Mutants of a minibinder against putative phosphoserine phosphatase 2

The target was putative phosphoserine phosphatase 2 from Roseobacteraceae: MSEFPKIWFLRHGETYWNAEKRVQGRKESDLTRKGRMQAEMQSMLMAPVLKDRGIPCLVSPLRRAQQTARIALGGRDYETDPRLAEAMAGVFEGRTLDEIAQSHPDISSANPHALDLFCEAPGGEGFDAFEARIRSVLMSLEQPTVLVAHGLWGQVLRGIICGLGRAEMAALPNEQGCVYVLENGEEFVLRVE

The starting binder had 92 residues: MSDDPNRVSLEIRYYPDRVELVLTAYRSIDRDIMDDAIEDATDEARAIARRLPPDWGRRRIDVTHRRRPNPDDPDEQILTLTVRKSKHQYAR

The two are predicted to dock like this:
Amino acid sequence: MSEFPKIWFLRHGETYWNAEKRVQGRKESDLTRKGRMQAEMQSMLMAPVLKDRGIPCLVSPLRRAQQTARIALGGRDYETDPRLAEAMAGVFEGRTLDEIAQSHPDISSANPHALDLFCEAPGGEGFDAFEARIRSVLMSLEQPTVLVAHGLWGQVLRGIICGLGRAEMAALPNEQGCVYVLENGEEFVLRVE
Amino acid sequence: MSDDPNRVSLEIRYYPDRVELVLTAYRSIDRDIMDDAIEDATDEARAIARRLPPDWGRRRIDVTHRRRPNPDDPDEQILTLTVRKSKHQYAR
């Protein structure tokens, strides 16, 4: 049973810090060339959907999501929504996973999945606050909607819609360059070959 | 009638491990008409995926788009949407 409107969810393309395995949270790096190509693939998948100009598009305020949306949404106007921003990762932001493993070995070893690692970061947002703002977005949707945001944001979104527990959502793959279609408690993944 | 420059043909092919929705149209087709056909085929792909035999718990369904010229008619394009069960399935 679906409690939510249909959603097309897009994770932003690869950034330089993704390629370096460096935690971004609210900090920024630009899309790589691969990241821009991933947004182009999303554009091809979204073009048929977006000819319906009545479908709203919401985009994270973070630069990497904005860069992705400008490509993936084919020049379509969109709204920026601060609730779509990635999880705050506190003291881990700007550090590589290797640096975090050295400085905080107990937290790192206890939390092999990025979702849990970010949520356990000192000075970070924490899972409950992160989930609550994602649910706030879902509760505000009145019709089928396009969302452009981030990997961890997407894992929680997909988990909520598909009825997954926290451990299951943390283990979800975080593919870039595809479109997740979420409806009726199910996930349907669109890709370009 | 048969010469409609904006016609789109849909063929659905069932295989043991996948379903293919094969759209054939002229390369010159009106973009909006082709986009409508792709959206309709994507919805049909989702409907087909829901009817696939349930033998596990929750599933991810992958749809891959492949577009290429028709080898039998260079004025046509073929878009194939391939529906598969994902390798990354939810635990039951």
């Amino acid at each position: 049973m679906s409690e939510f409107p249909k959603i097309w969810f897009l994770r932003h393309g690869e950034t330089y810090w993704n390629a370096e395995k460096r935690v971004q949270g609210r900090k920024e790096s630009d899309l790589t060339r691969k990241g821009r190509m991933q947004a182009e693939m999303q554009s091809m998948l979204m073009a048929p959907v977006l000819k319906d100009r009545g479908i709203p598009c919401l985009v994270s305020p973070l630069r990497r999501a904005q860069q992705t949306a400008r490509i993936a949404l084919g020049g379509r106007d969109y709204e920026t929504d601060p609730r779509l921003a990635e999880a705050m990762a506190g003291v881990f932001e700007g550090r590589t996973l290797d640096e975090i493993a050295q400085s905080h070995p107990d937290i790192s070893s206890a939390n092999p999945h990025a979702l849990d690692l970010f949520c356990e970061a000192p000075g970070g947002e924490g899972f409950d606050a992160f989930e609550a703002r994602i649910r706030s977005v879902l509760m505000s949707l009145e019709q089928p909607t396009v969302l452009v945001a981030h990997g961890l944001w997407g894992q929680v979104l997909r988990g909520i819609i598909c009825g997954l527990g926290r451990a299951e959502m943390a283990a979800l793959p975080n593919e870039q360059g595809c479109v997740y279609v979420l409806e009726n408690g199910e996930e349907f993944v669109l890709r370009v070959e | 009638m048969s010469d409609d420059p904006n016609r789109v043909s849909l063929e659905i092919r069932y295989y043991p491990d996948r379903v293919e929705l094969v759209l054939t149209a002229y390369r010159s087709i009106d973009r909006d008409i082709m986009d409508d056909a792709i959206e309709d085929a994507t919805d049909e792909a989702r409907a087909i995926a829901r009817r696939l035999p349930p033998d596990w718990g929750r599933r991810r369904i992958d749809v891959t788009h492949r577009r290429r010229p028709n080898p039998d008619d260079p004025d046509e394009q073929i878009l194939t949407l391939t529906v598969r069960k994902s390798k990354h399935q939810y635990a039951r």

Every structure and binding effect here was predicted; none was measured.

1. The first mutant was R46D+R58E. The binder's R46, on helix 1, lay against target F188 and paired with E183 near the like-charged K6; its loop residue R58 had no steady partner. Placed in the starting design, our incumbent, these mutations shifted predicted binding unfavorably. No reliable complex emerged, though aspartate may have repelled target E183.

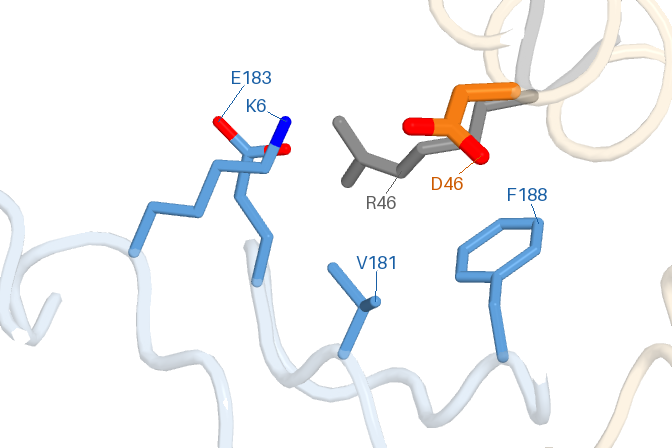
R46D is shown with the old side chain gray, the new one orange, and target K6, V181, E183 and F188 blue. Throughout, dashed lines are the polar contacts of just the one model drawn; the description keeps to bonds found in a majority of the models.

2. In R50S+V63I+Y90R, the original arginine had paired with target E183 and E186, the valine had touched L190, and the tyrosine had rested on C162, L164 and L172. Predicted binding worsened. The binder could not be placed with confidence, but lost salt bridges or nonpolar packing were plausible causes.

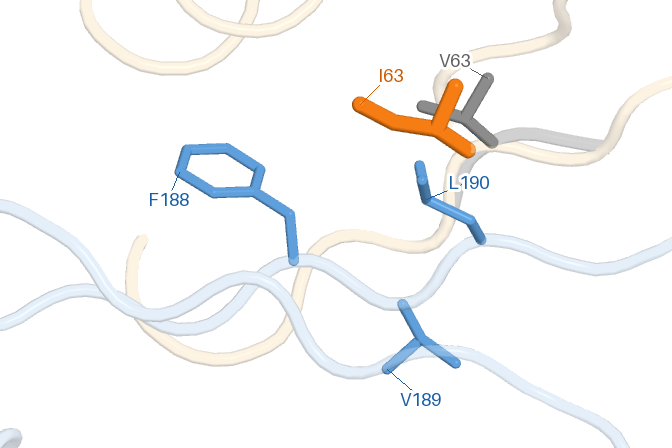
V63I is shown beside target F188, V189 and L190.

3. R50S+D62T+Y90R repeated two of those mutations and replaced binder D62, which formed a salt bridge with target R191. Modelled recognition of the target was far poorer than the incumbent's. Without a dependable structure, we could only suspect that removing another charge pair added to the cost.

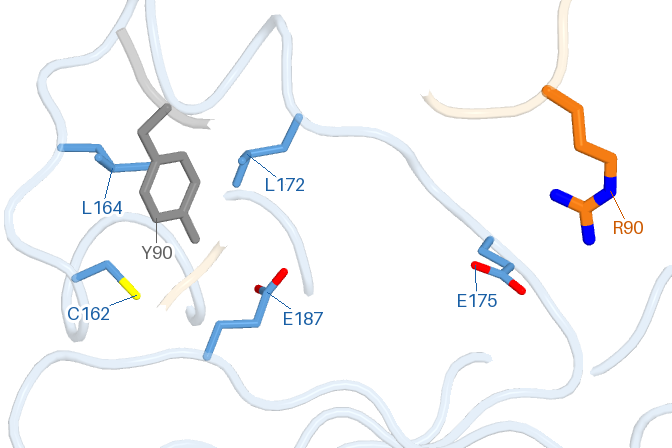
Y90R is overlaid on the incumbent's pose, near target C162, L164 and L172.

4. Next came R60Y+I61L. Binder R60 paired with target E187, while binder I61, on strand 3, touched F188 and made backbone hydrogen bonds to E187 and V189. Relative to the incumbent, computed binding deteriorated. The geometry was too uncertain to say why.

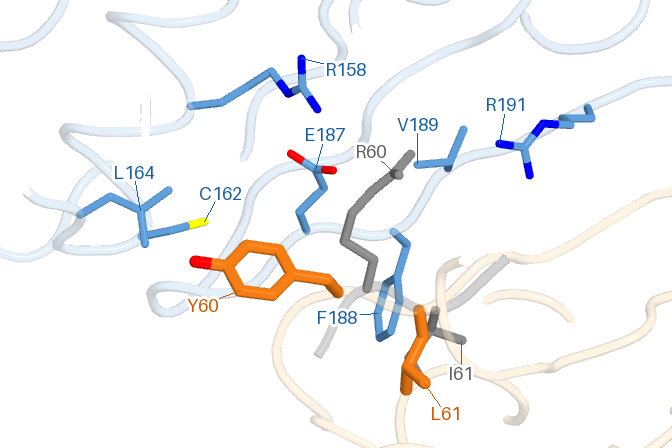
R60Y+I61L is shown with target R158, E187, F188, V189 and R191.

5. R46F+V63I replaced the arginine beside target K6, E183 and F188, and the valine on target L190. This mutant was predicted to be far better able to bind, and became the incumbent. Binder F46 covered target V181, F188 and L190, whereas I63 kept valine's contacts. A nonpolar ring probably suited that patch better than a charge, although neither mutation was tested alone.

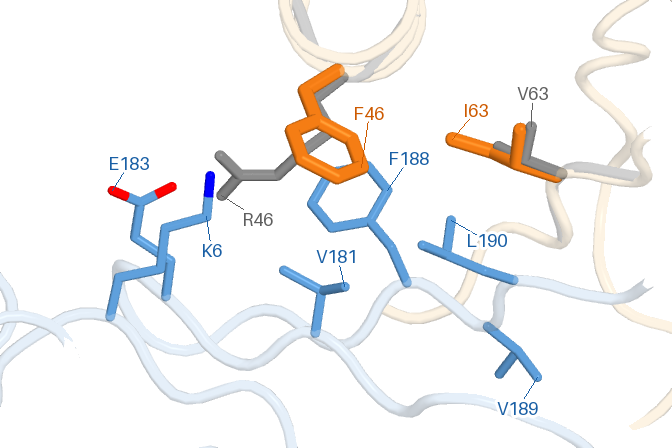
R46F+V63I is shown among target K6, V181, F188 and L190.

6. D35I+F46Y changed an aspartate touching target P48 and K51, and the phenylalanine on that nonpolar patch. The pair left predicted binding about where it was, and was not kept. Binder I35 met target A47 and P48, but Y46 retained only F188, so gains and losses may have cancelled.

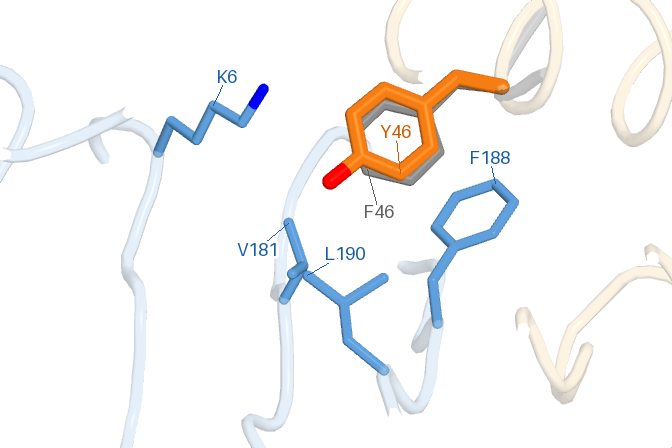
F46Y is shown with target V181, F188 and L190.

7. In E39D+R66E, the original glutamate lay on target P48 and V49, hydrogen-bonding to the latter's backbone, and the arginine touched target E193. Computed binding worsened. The binder's shorter D39 hardly reached its partners, and E66 lost steady contact, perhaps repelled by target E193.

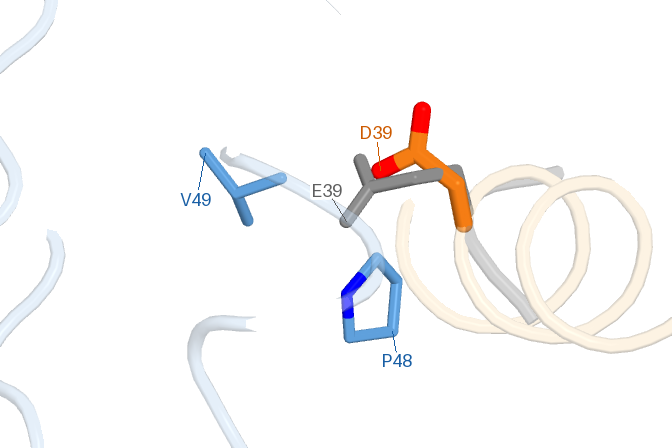
E39D is shown beside target P48 and V49.

8. D36N+I61L altered the aspartate paired with target K51 and the isoleucine on target F188. Predicted recognition was far poorer. Binder N36 only grazed K51, while L61 kept its backbone bonds and packing. That pointed to the lost salt bridge, although leucine's different shape could also have mattered.

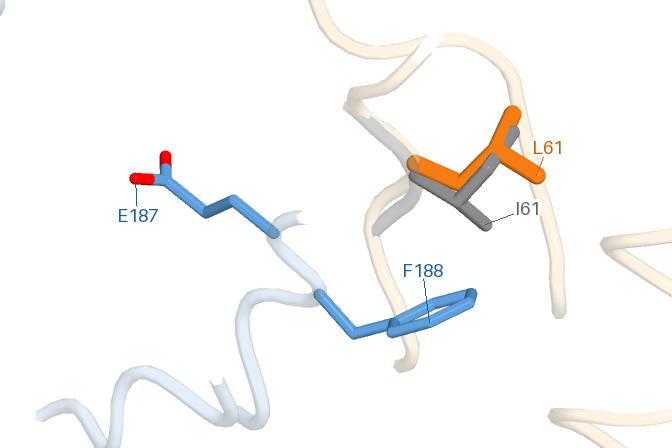
I61L is shown with target E187 and F188.

9. R50L+R60Y+R66N replaced arginines that met target E183 and E186, E187, and E193, respectively. Against the incumbent, modelled binding deteriorated. Binder L50 rested on target E186 and F188, Y60 brushed P173, and N66 still touched E193. Lost salt bridges probably contributed, as may the loss of nearby backbone bonds to target E187.

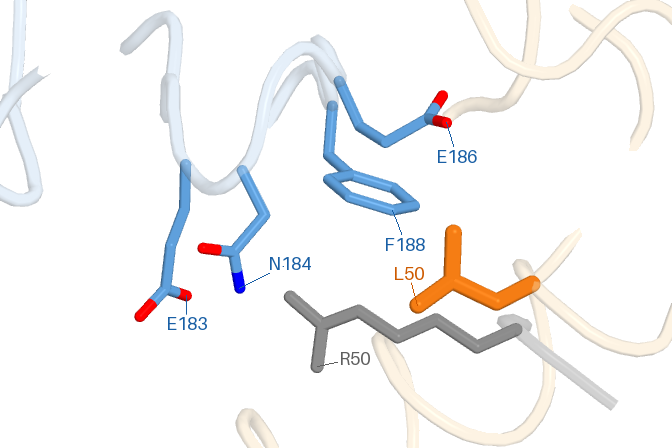
R50L is shown near target E183, E186 and F188.

10. E39K+F46M+I61E changed the glutamate on target P48 and V49, and the phenylalanine and isoleucine that shared target F188. The resulting binder was expected to be far less able to bind. No trustworthy arrangement was found; placing a charge against target F188 was one possible cause.

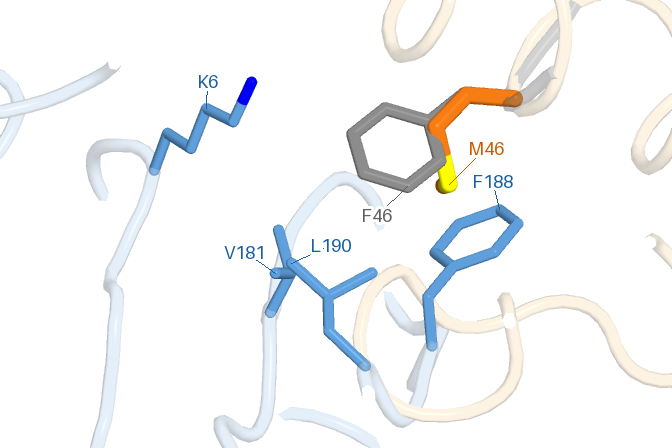
F46M is overlaid on the incumbent's pose, beside target V181, F188 and L190.

11. D35L+F46M+P53R lay entirely in helix 1. The aspartate had touched target P48 and K51, the phenylalanine V181, F188 and L190, and the proline nothing consistently. Together the mutations shifted predicted binding favorably, giving a new incumbent. Binder L35 added target A47, and R53 formed a salt bridge with target E186. These gains may have outweighed M46 giving up target L190 while retaining V181 and F188.

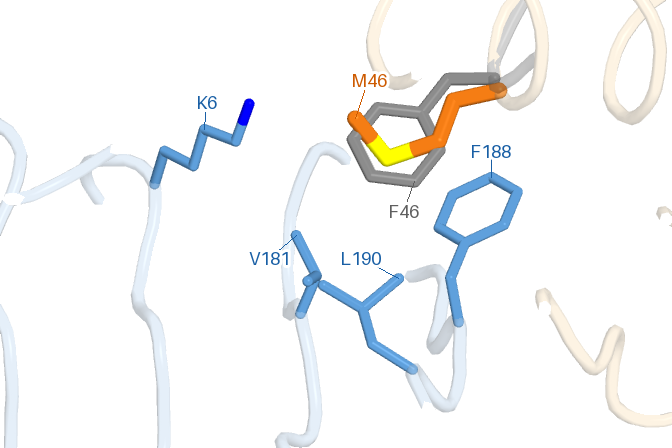
F46M is shown with target K6, V181, F188 and L190.

12. E39L+R60P replaced a glutamate now only skimming target P48, and a loop arginine paired with target E187 but close to R158 and R191. Computed binding improved, and both mutations were carried forward. Binder L39 settled on target P48 and V49, and P60 lay against E187. Better nonpolar packing, relief of charge repulsion, or both could explain it.

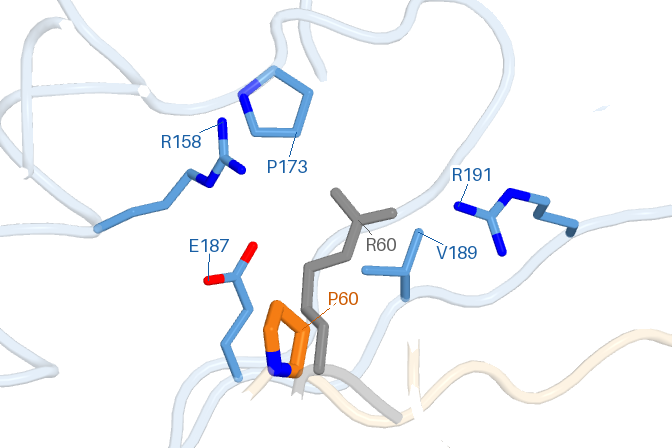
R60P is shown among target R158, E187 and R191.

13. D62N+Y90R changed the aspartate paired with target R191, and the tyrosine that covered target C162, L164 and L172 and hydrogen-bonded to E187. Modelled recognition was poorer. Binder N62 made a hydrogen bond in place of the salt bridge, and R90 found no lasting partner, suggesting that arginine suited this nonpolar patch badly. Either loss could have counted.

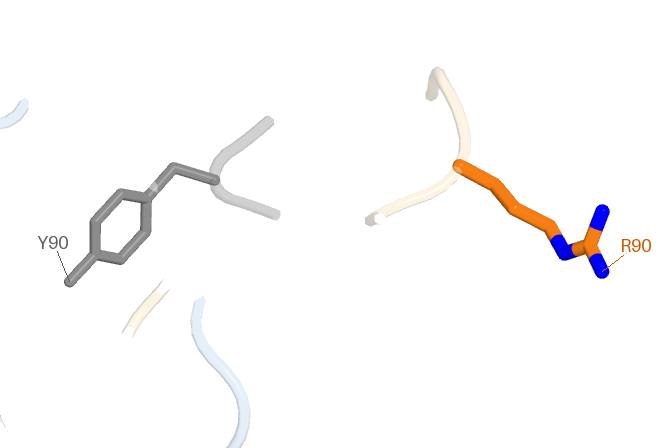
Y90R is shown with the incumbent overlaid on the mutant's pose and no target residue near enough to draw.

14. In R18E+R59G+H65L, only the histidine had steadily engaged the target, touching L45 and bonding through its backbone to R191 and E193. Relative to the incumbent, predicted binding was essentially unchanged, and the mutant was set aside. Binder L65 preserved those contacts, which apparently did not require histidine, while E18 and G59 stayed off the target.

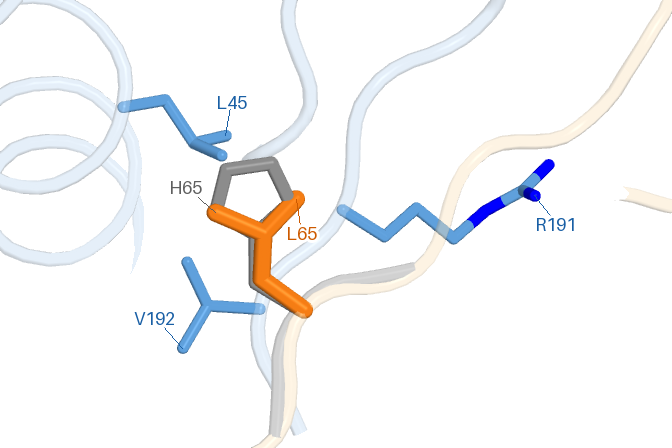
H65L is shown beside target L45, R191 and V192.

15. H65L+D75G combined the same mutation beside target L45 with one in a binder loop outside the interface. This binder was predicted to be about as able to bind, so the incumbent stayed. Leucine again reproduced histidine's contacts, consistent with a position that worked largely through its backbone.

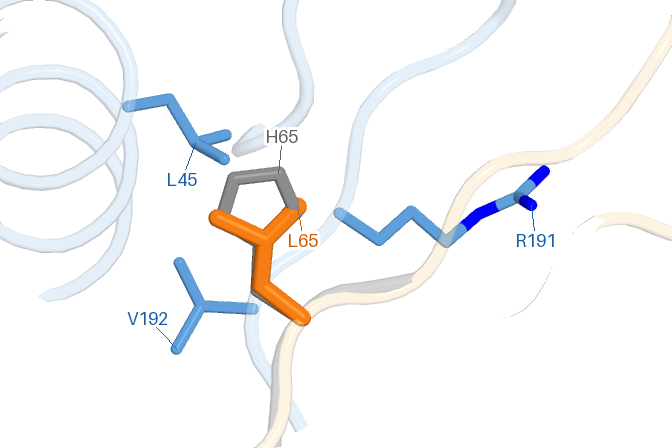
H65L is shown in this mutant with target L45, R191 and V192.

16. Y26R+T42V+L52R involved little of the interface: the threonine grazed target L190, and the others had no stable partners. The mutations left computed binding roughly where it was, and were not adopted. Binder V42 still only brushed L190 and neither arginine engaged the target, which probably explained the indifference.

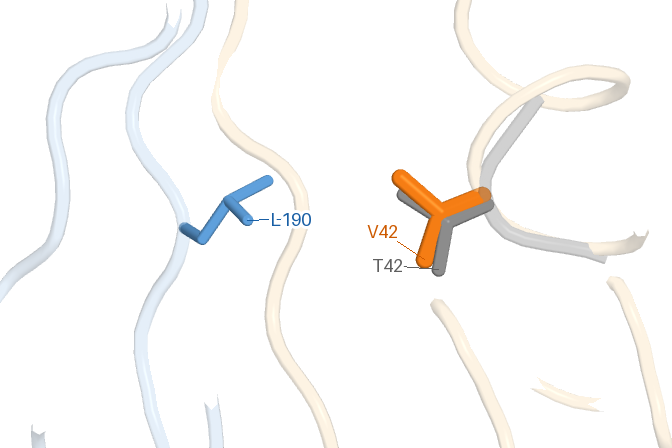
T42V is shown near target L190.

17. T64W+A91K+R92N changed a strand threonine lying on target R191 and E193, and the binder's last two residues, near target E168. Predicted binding held, and the incumbent remained. Binder W64 also reached target V192, K91 made a backbone hydrogen bond with E168, and N92 stayed marginal. The contacts did not explain why these additions brought no clear benefit.

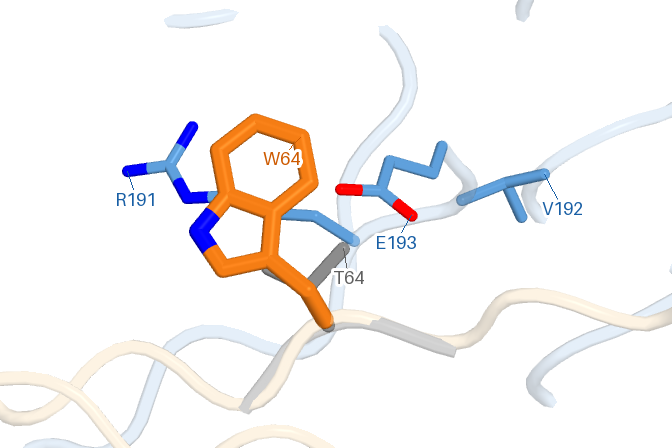
T64W is shown against target R191, V192 and E193.

18. L39F+R66W replaced the leucine on target P48 and V49 and the arginine on target E193. Modelled recognition was intact, but about the same, so neither mutation was kept. Binder F39 additionally reached the target's R53, and W66 stayed on E193. Both sites seemed to accommodate rings without needing them.

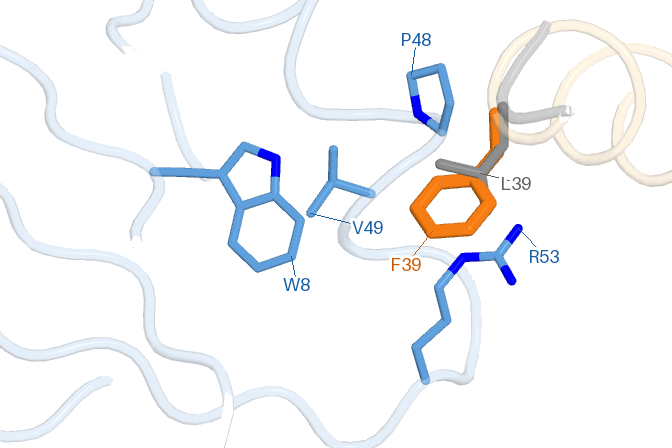
L39F is shown with target W8, P48, V49 and R53.

The best design overall was mutant 12, which carried D35L+E39L+R46M+P53R+R60P+V63I and was predicted to bind far better than the start: MSDDPNRVSLEIRYYPDRVELVLTAYRSIDRDIMLDAILDATDEAMAIARRLRPDWGRRPIDITHRRRPNPDDPDEQILTLTVRKSKHQYAR

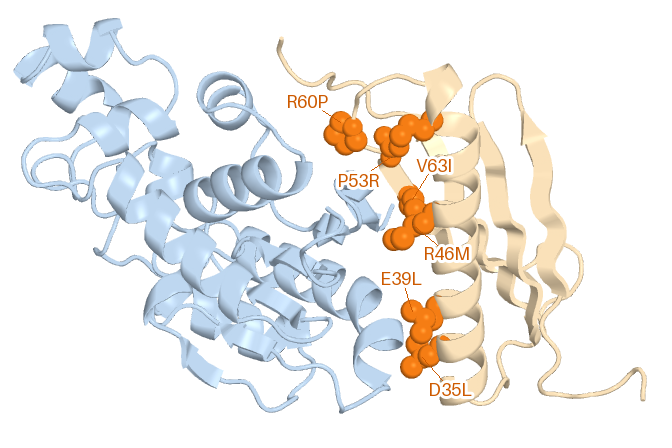
The final complex is shown with the target pale blue, the binder pale orange, and side chains that differ from the start as orange spheres.

What did this target want? The predictions favored a binder strand, residues 61 to 65, paired backbone to backbone with target E187, V189, R191 and E193, with isoleucines at 61 and 63 on target F188 and L190. Along the binder's helix they favored nonpolar side chains: leucines at 35 and 39 over target A47 to V49, and phenylalanine or methionine at 46 against target V181 and F188. Binder Y90 covered another nonpolar patch, at target C162, L164 and L172.

Around that packing, the favored designs placed complementary charges: aspartates at binder positions 36, 43 and 62 for target K51, K6 and R191, and arginines at 50 and 53 for the target's E183 and E186 region. Proline at 60 avoided a positive charge near target R158 and R191, although both mutants with tyrosine there fared worse.

The predictions disfavored mutants with a charge at binder position 46, 61 or 90, leucine at 61, aspartate or lysine at 39, glutamate at 66, or a missing salt bridge at 36, 50 or 62. Extra bulk at 39, 64 and 66 brought no clear gain. Because mutations always came in groups, each of these single-position preferences remained an inference.